The target is an HTH iclR-type domain-containing protein, possibly just one domain of it.

Target sequence: MQKRIKIKLLRIFDILKSNGPMHVRGIARFTSIHPATVSSIVSRLGHFFETENVELMPEIKVKVIRLKDPNVNIEDVERYIEVKKQIRNV

Starting nanobody, numbered sequentially along the chain: QVQLVESGGGSVQAGGSLRLSCAASGKLLGFNAVGWFRQAPGKEREGVAALLIMDGGQYYADSVKGRFTVSLDNAKNTVYLQMNSLKPEDTALYYCAALTLDFTRRRTKVTTNYWGQGTQVTVSA

Modelled complex:
Amino acid sequence: MQKRIKIKLLRIFDILKSNGPMHVRGIARFTSIHPATVSSIVSRLGHFFETENVELMPEIKVKVIRLKDPNVNIEDVERYIEVKKQIRNV
Amino acid sequence: QVQLVESGGGSVQAGGSLRLSCAASGKLLGFNAVGWFRQAPGKEREGVAALLIMDGGQYYADSVKGRFTVSLDNAKNTVYLQMNSLKPEDTALYYCAALTLDFTRRRTKVTTNYWGQGTQVTVSA
């Protein structure tokens, strides 16, 4: 995993661990990462994230992102990426 | 504890504007959102707008989108609802509430806390 992406992922994990579930714009604001980049990371590494549409009020919903495992670390992600590369569905 | 007080209601003609205030007498940081609700006589309570306190995210019901704007003044500990292009259908009792989200459950539970007393908005044709 590239150093720049690893640093960004660390910041995303840190804010989700300390603050709990957040909307993409909230994550972007607290990590100083562009919202599109946050969305891309969450999508590409979707195995580590959970998304929920929360109904705040009648007819008003908010999309919230959380960690599947609150104890996840970068080594777990690197191991997952390596295992995924070695497993081919044939 | 938090107490919420709404103000700024009144009577206006269609096409007019009003700004509602929801002043908090405590820290809003213990809550995830502030929501504006309304209820007209003989109708069910409906959501109008919500502001996420941490990131400032703004959400609106379809019926008010583009006409209403919710905002927070952290210094005054006050949430505003700017209502433009008002219609007779907007006539209702408007009130705010602090919202908490419980993420420890399988499905996130939303709890509405600390209701204000409400402020009447009347829009005449």

All structures and binding effects described here are computed predictions, and none has been measured.

Round 1 edits the starting design, the first reference, changing Thr108 to Ser in CDR3. The threonine hydrogen-bonds to target Glu52 and Arg66 and rests against target Val54. The variant ranks about the same. Serine preserves these contacts, suggesting that threonine's methyl group is dispensable.

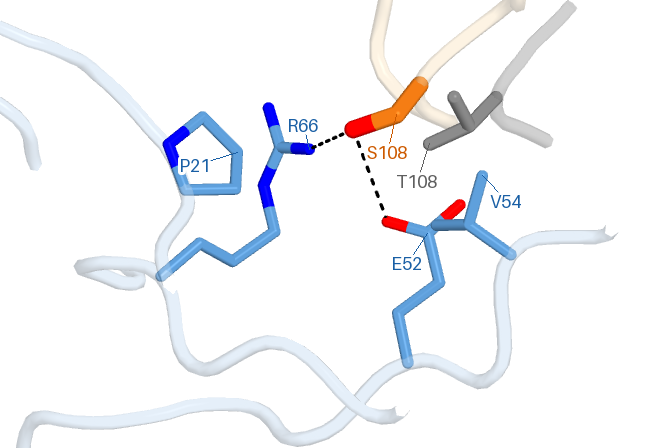
Thr108 to Ser near target Glu52, Val54 and Arg66, with the old side chain gray, the new one orange and target residues blue. These views use one predicted model apiece and draw its polar contacts as dashes; only those that persist from model to model count as bonds in the text.

Round 2 changes Thr108 to Ala, removing the hydroxyl available to target Glu52 and Arg66. The result is a predicted loss, and the complex cannot be placed reliably. Set beside serine, this suggests that the hydroxyl helps hold the present pose.

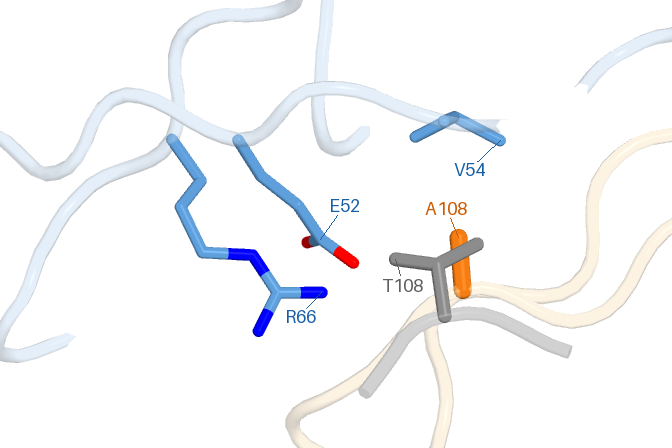
Thr108 to Ala, with target Glu52, Val54 and Arg66.

Round 3 takes Gly57 to Ala in CDR2, where the glycine only grazes target Arg25. Computed binding holds steady. Alanine brushes target His23 and Arg25, and the hydrogen bond to His23 passes from binder Tyr59 to Asp55. A methyl group seems to fit without adding much.

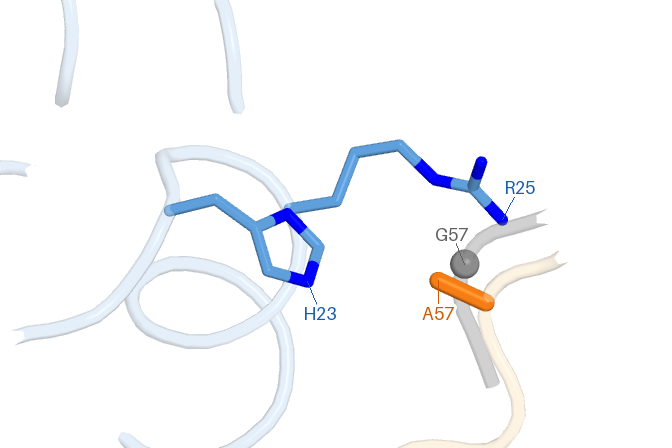
Gly57 to Ala beside target His23 and Arg25.

In round 4 the edit is Met54 to Gly, at a CDR2 residue lying against target Asn19 and Phe30. The ranking is essentially unchanged. Glycine retains only a faint contact with Phe30, so the methionine's packing probably contributes little overall.

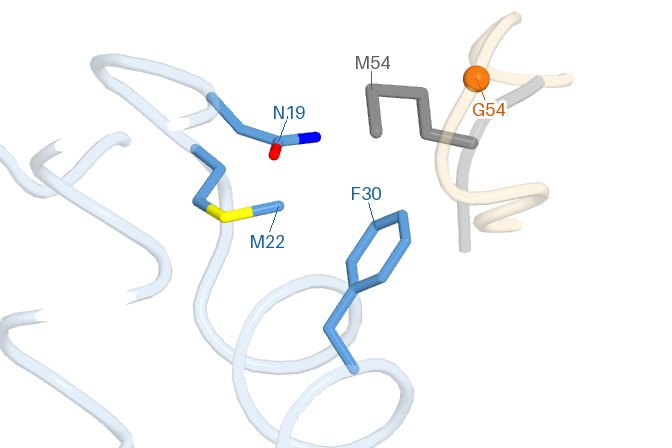
Met54 to Gly, with target Asn19, Met22 and Phe30.

Round 5 combines Asp55 to Thr with Thr108 to Asp. The CDR2 aspartate hydrogen-bonds to the backbone of target Gly26 and, through its own backbone, to target Arg29; Thr108 bonds to target Glu52 and Arg66. The pair ranks far worse and yields no dependable pose. Asp108 might repel Glu52, but two polar sites change together and their effects cannot be separated.

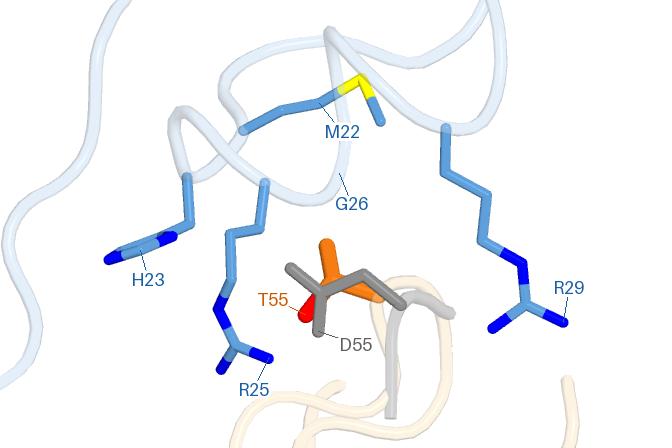
Asp55 to Thr, laid onto the earlier design's pose near target His23, Arg25, Gly26 and Arg29.

Round 6 pairs Gly57 to Thr with Thr108 to Val. The glycine skims target Arg25, while the threonine engages target Glu52, Val54 and Arg66. Computed binding stays level, although the pose shifts. Val108 now meets target Leu56, Thr57 hydrogen-bonds to Arg25, and binder Asp55 trades contacts with target Gly26 and Arg29 for a salt bridge to Arg25. This rearrangement may compensate for the missing hydroxyl at 108. The starting design remains the reference.

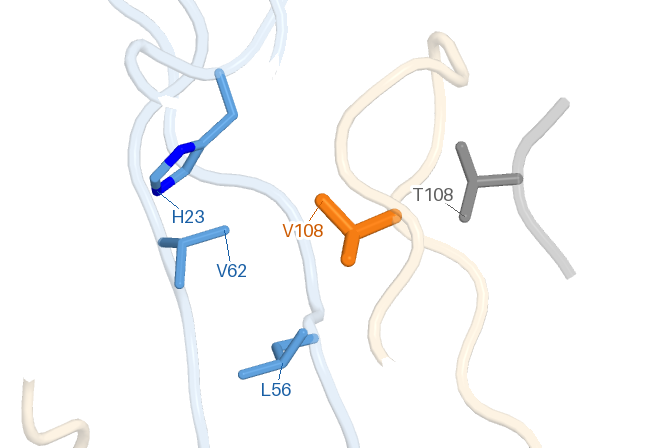
Thr108 to Val near target His23, Leu56 and Val62, with the old binder laid onto the new pose.

Round 7 changes Ala50 to Ile in CDR2. The alanine lightly touches target Leu56, Met57 and Ile60. This edit is predicted to diminish binding, and the pose becomes uncertain. Although the surroundings are hydrophobic, they may leave too little room for a larger, branched side chain.

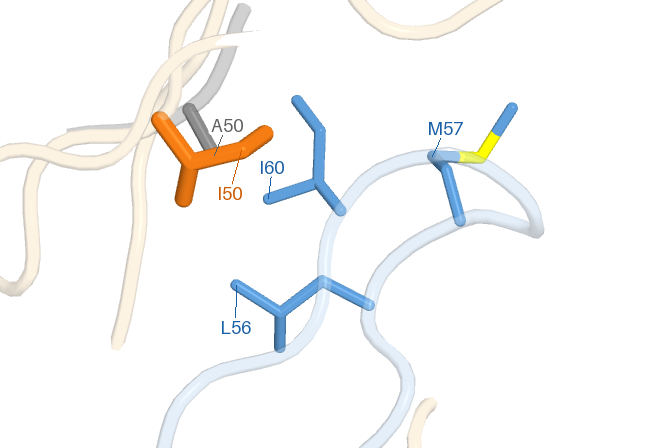
Ala50 to Ile among target Leu56, Met57 and Ile60.

Round 8 changes Met54 to Lys, again at the residue resting on target Asn19 and Phe30. It ranks better and becomes the reference. Lysine only brushes those residues, and binder Tyr59 loses its hydrogen bond to target His23, so the contacts do not explain the gain.

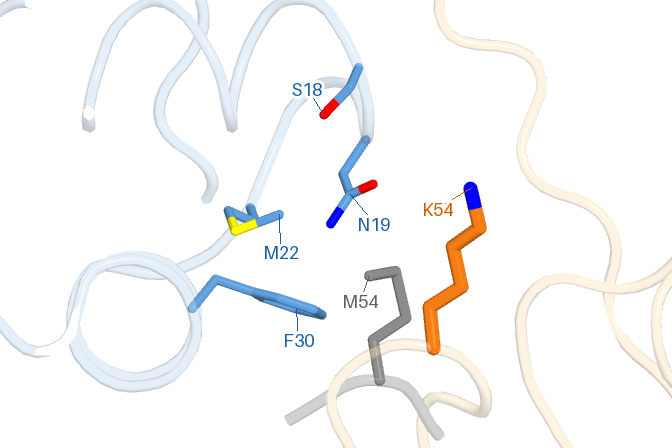
Met54 to Lys, with target Ser18, Asn19, Met22 and Phe30.

Round 9 tries Gln58 to Thr, at a CDR2 position in marginal contact with target Arg25. No appreciable change in binding is predicted. Threonine is equally peripheral, which probably explains the tolerance, although binder Leu99 loses its packing against target Met57.

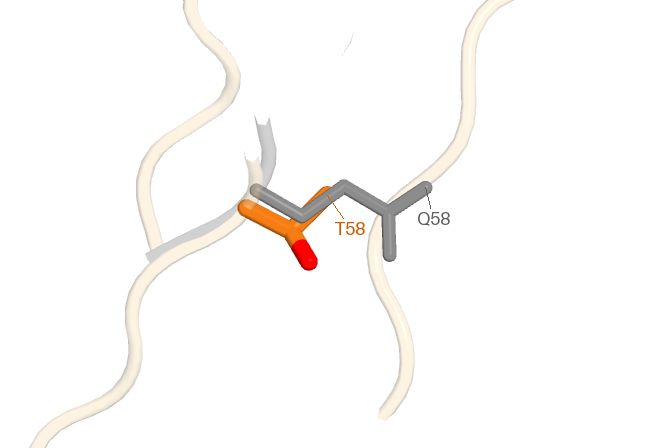
Gln58 to Thr, with no target residue close enough to be drawn.

Round 10 takes Arg107 to Ser in CDR3, where the arginine just reaches target Glu52. The variant ranks level with the reference. Serine makes the same faint contact, suggesting that the nearby opposite charges were contributing little.

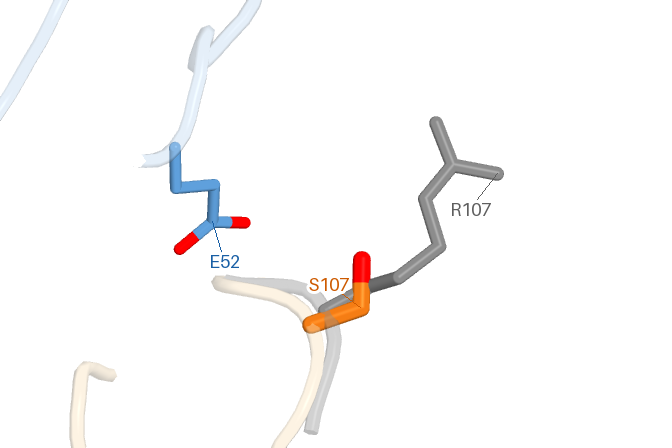
Arg107 to Ser near target Glu52.

Round 11 makes two edits, Gly57 to Asn and Arg106 to Gly. In this reference the glycine grazes target Arg29, and the CDR3 arginine grazes target Glu52. Computed binding goes down. Asn57 settles against target Arg25, while Gly106 barely reaches Glu52 and target Arg66. A poorly matched amide or a more flexible CDR3 could be responsible.

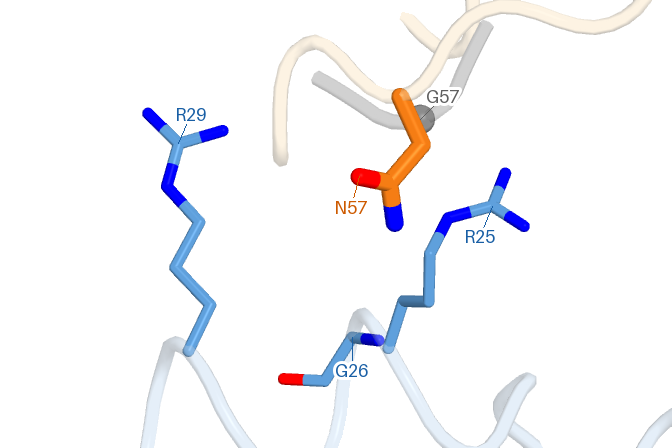
Gly57 to Asn beside target Arg25, Gly26 and Arg29.

Round 12 joins Phe103 to Leu with Thr108 to Asn, both in CDR3. The phenylalanine lies on target Pro21 and bonds through its backbone to target Arg66; the threonine contacts target Glu52, Val54 and Arg66. A large predicted loss follows. Leu103 keeps its predecessor's contacts and adds Val54, while Asn108 still bonds to Glu52 and Arg66 but loses its backbone bond and its packing on Val54. The longer amide may sit poorly here, though this round does not isolate it.

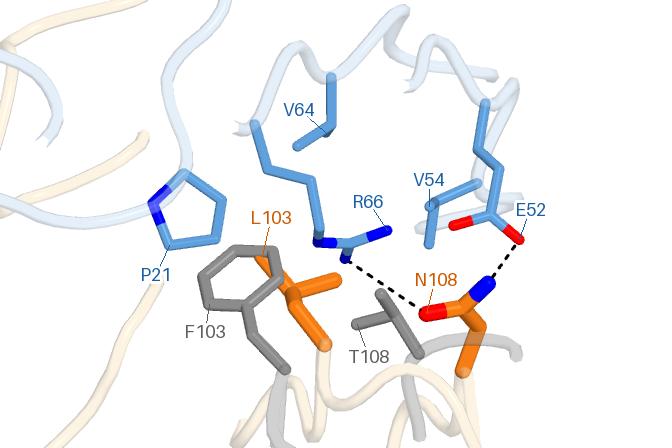
Phe103 to Leu and Thr108 to Asn, with target Pro21, Glu52, Val54, Val64 and Arg66.

Round 13 changes Leu52 to Phe in CDR2, where the leucine scarcely reaches target Leu56. The edit is predicted to boost binding and joins Lys54 in the reference. The ring packs against target His23 and Leu56. Binder Asp55 and Tyr59 gain hydrogen bonds to His23, and the backbone of binder Gln58 gains one to target Arg25. The larger side chain probably fills a gap and steadies the loop around it.

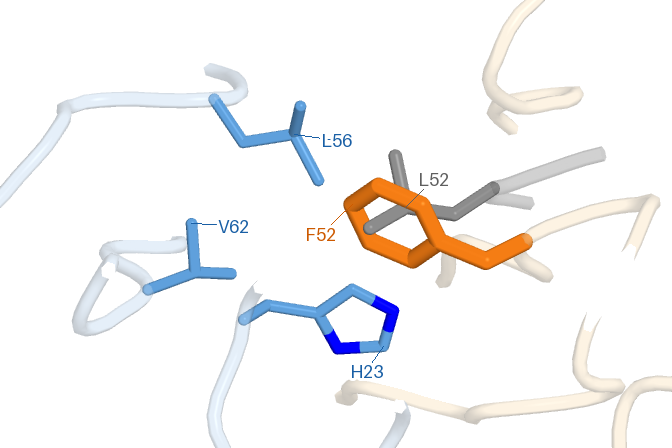
Leu52 to Phe, with target His23, Leu56 and Val62.

Round 14 tests Phe103 to Leu alone, the ring now resting on target Pro21 and Val64. It ranks about the same. Leucine keeps the Val64 contact, and the backbones of binder residues 103 and 105 bond to target Arg66. An aromatic ring appears unnecessary, which points toward Asn108 as the problem in round 12, although the reference has since changed.

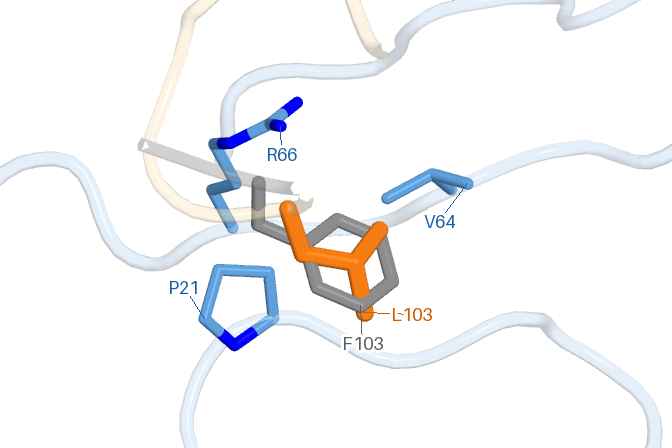
Phe103 to Leu near target Pro21, Val64 and Arg66.

Round 15 combines Asn32 to Ser with Gly57 to Val. The CDR1 asparagine has no consistent target contact, and the glycine skims target His23, Arg25 and Arg29. Computed binding goes up, and both edits enter the reference. Val57 packs against all of these residues, and binder Tyr59 gains contact with target Ile60 while losing a bond to the Arg25 backbone. Ser32 stays out of contact. Valine nestling against the histidine ring and the arginines' hydrocarbon stems is the likelier cause, but neither edit is tested alone.

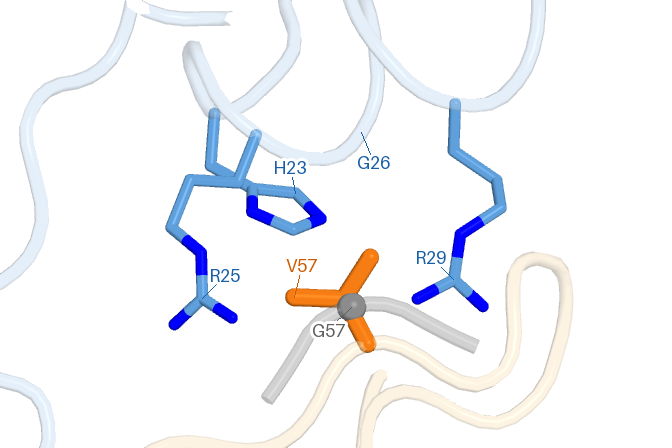
Gly57 to Val among target His23, Arg25, Gly26 and Arg29.

Round 16 changes Leu99 to Arg and Arg107 to Lys in CDR3. The leucine packs against target Leu56 and Met57, while the arginine lightly touches target Glu52. The variant ranks worse. Arg99 exchanges that packing for a hydrogen bond to the Leu56 backbone, and binder Val110 also loses contact with Leu56. Since Lys107 remains peripheral and serine was tolerated there, disruption of the hydrophobic patch is the more plausible cause.

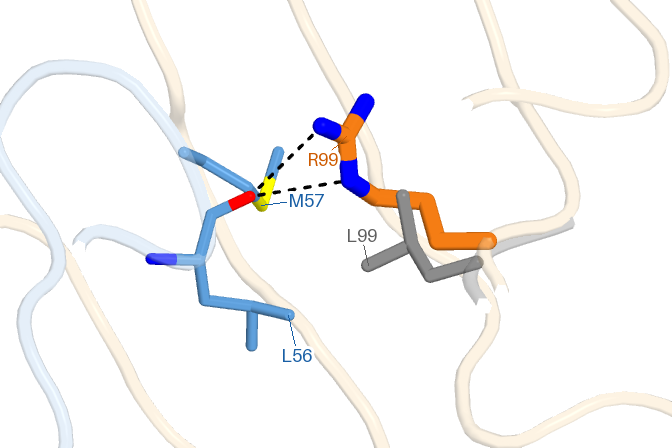
Leu99 to Arg beside target Leu56 and Met57.

Round 17 pairs Lys54 to Leu with Val57 to Gln. The lysine brushes target Asn19 and Phe30, and the valine sits against target His23, Arg25 and Arg29. Computed binding goes down sharply. Leu54 packs on Phe30, while Gln57 keeps His23 and Arg25 but loses Arg29, which binder Asp55 now rests against. Both edits replace residues from earlier gains, so either or both may contribute.

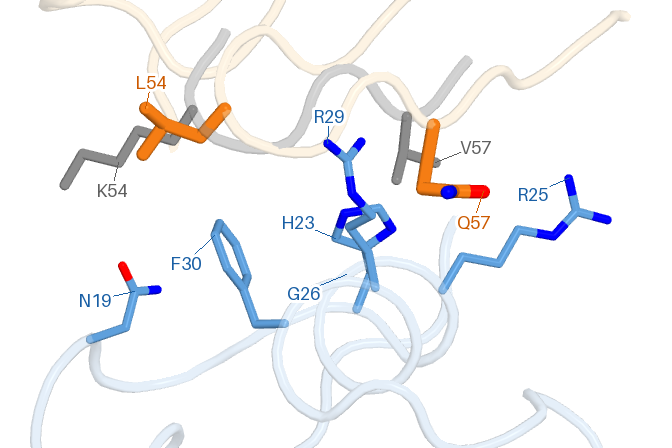
Val57 to Gln and Lys54 to Leu, with target Asn19, His23, Arg25, Arg29 and Phe30.

Round 18 makes the single edit Val57 to His, at the side chain bridging target His23, Arg25 and Arg29. The outcome is a large predicted loss. Histidine packs only against Arg25, and binder Gln58 loses its backbone bond to that residue. The bulkier, polar ring probably cannot occupy the space as valine does.

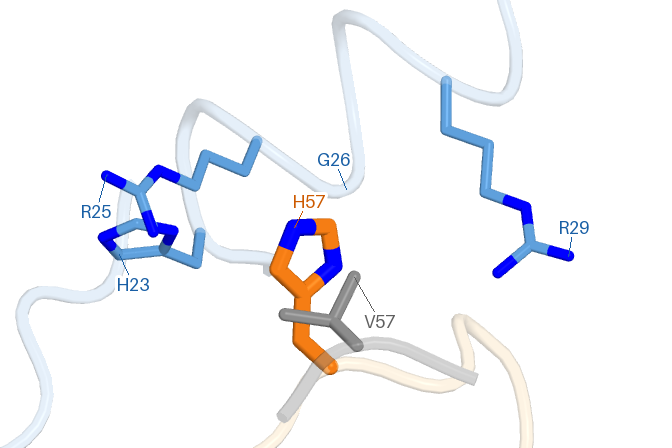
Val57 to His near target His23, Arg25, Gly26 and Arg29.

Round 19 combines Gly56 to Arg with Val57 to Ser in CDR2. The glycine grazes target Arg29, and the valine packs on target His23, Arg25 and Arg29. Together the edits are predicted to diminish binding. Ser57 touches Arg25 and bonds to its backbone but gives up the other packing, and binder Tyr59 loses target Ile60. Arg56 hardly reaches Arg29. Reduced packing, an added positive charge near the target's arginines or the loss of glycine's flexibility could each play a part.

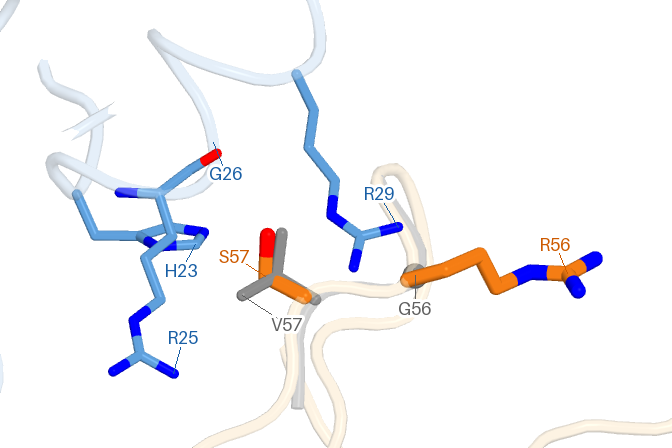
Val57 to Ser and Gly56 to Arg, with target His23, Arg25, Gly26 and Arg29.

The best design overall is the reference from round 15, carrying Asn32 to Ser, Leu52 to Phe, Met54 to Lys and Gly57 to Val. It ranks far better than the start, and its interface is predicted with confidence.

Final sequence: QVQLVESGGGSVQAGGSLRLSCAASGKLLGFSAVGWFRQAPGKEREGVAALFIKDGVQYYADSVKGRFTVSLDNAKNTVYLQMNSLKPEDTALYYCAALTLDFTRRRTKVTTNYWGQGTQVTVSA

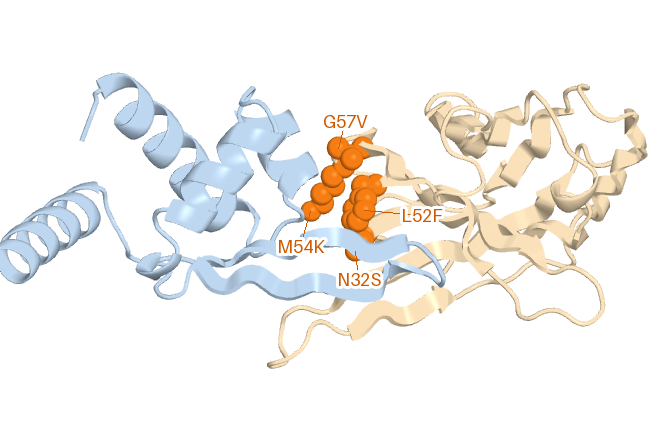
The whole final complex, with the target pale blue, the binder pale orange and the side chains that differ from the start as orange spheres.

Against this target, the predictions favor a closely fitted CDR2 around the helical residues His23, Arg25 and Arg29. That means an aromatic ring at binder position 52, reaching target His23 and Leu56, and a compact hydrophobic side chain such as valine at 57. Binder Asp55 and Tyr59 supply hydrogen bonds to His23, with the tyrosine also covering target Ile60 and Val62. Lysine is preferred at binder position 54, for reasons the contacts leave open.

On the target's strands, the predictions favor hydrophobic cover for Leu56 and Met57, provided by binder Phe37, Leu99, Leu101 and Val110. Binder position 103 accepts phenylalanine or leucine against target Val64. Position 108 is best kept as threonine or serine, offering a small hydroxyl-bearing side chain to target Glu52 and Arg66; valine is tolerated only in a shifted pose, alongside a second edit. Binder positions 58 and 107 appear permissive.

The clearest things to avoid in the binder are isoleucine at 50, histidine at 57 and alanine at 108. With less certainty, because they come from paired edits, the predictions also disfavor asparagine, glutamine or serine at 57, arginine at 99, and aspartate or asparagine at 108.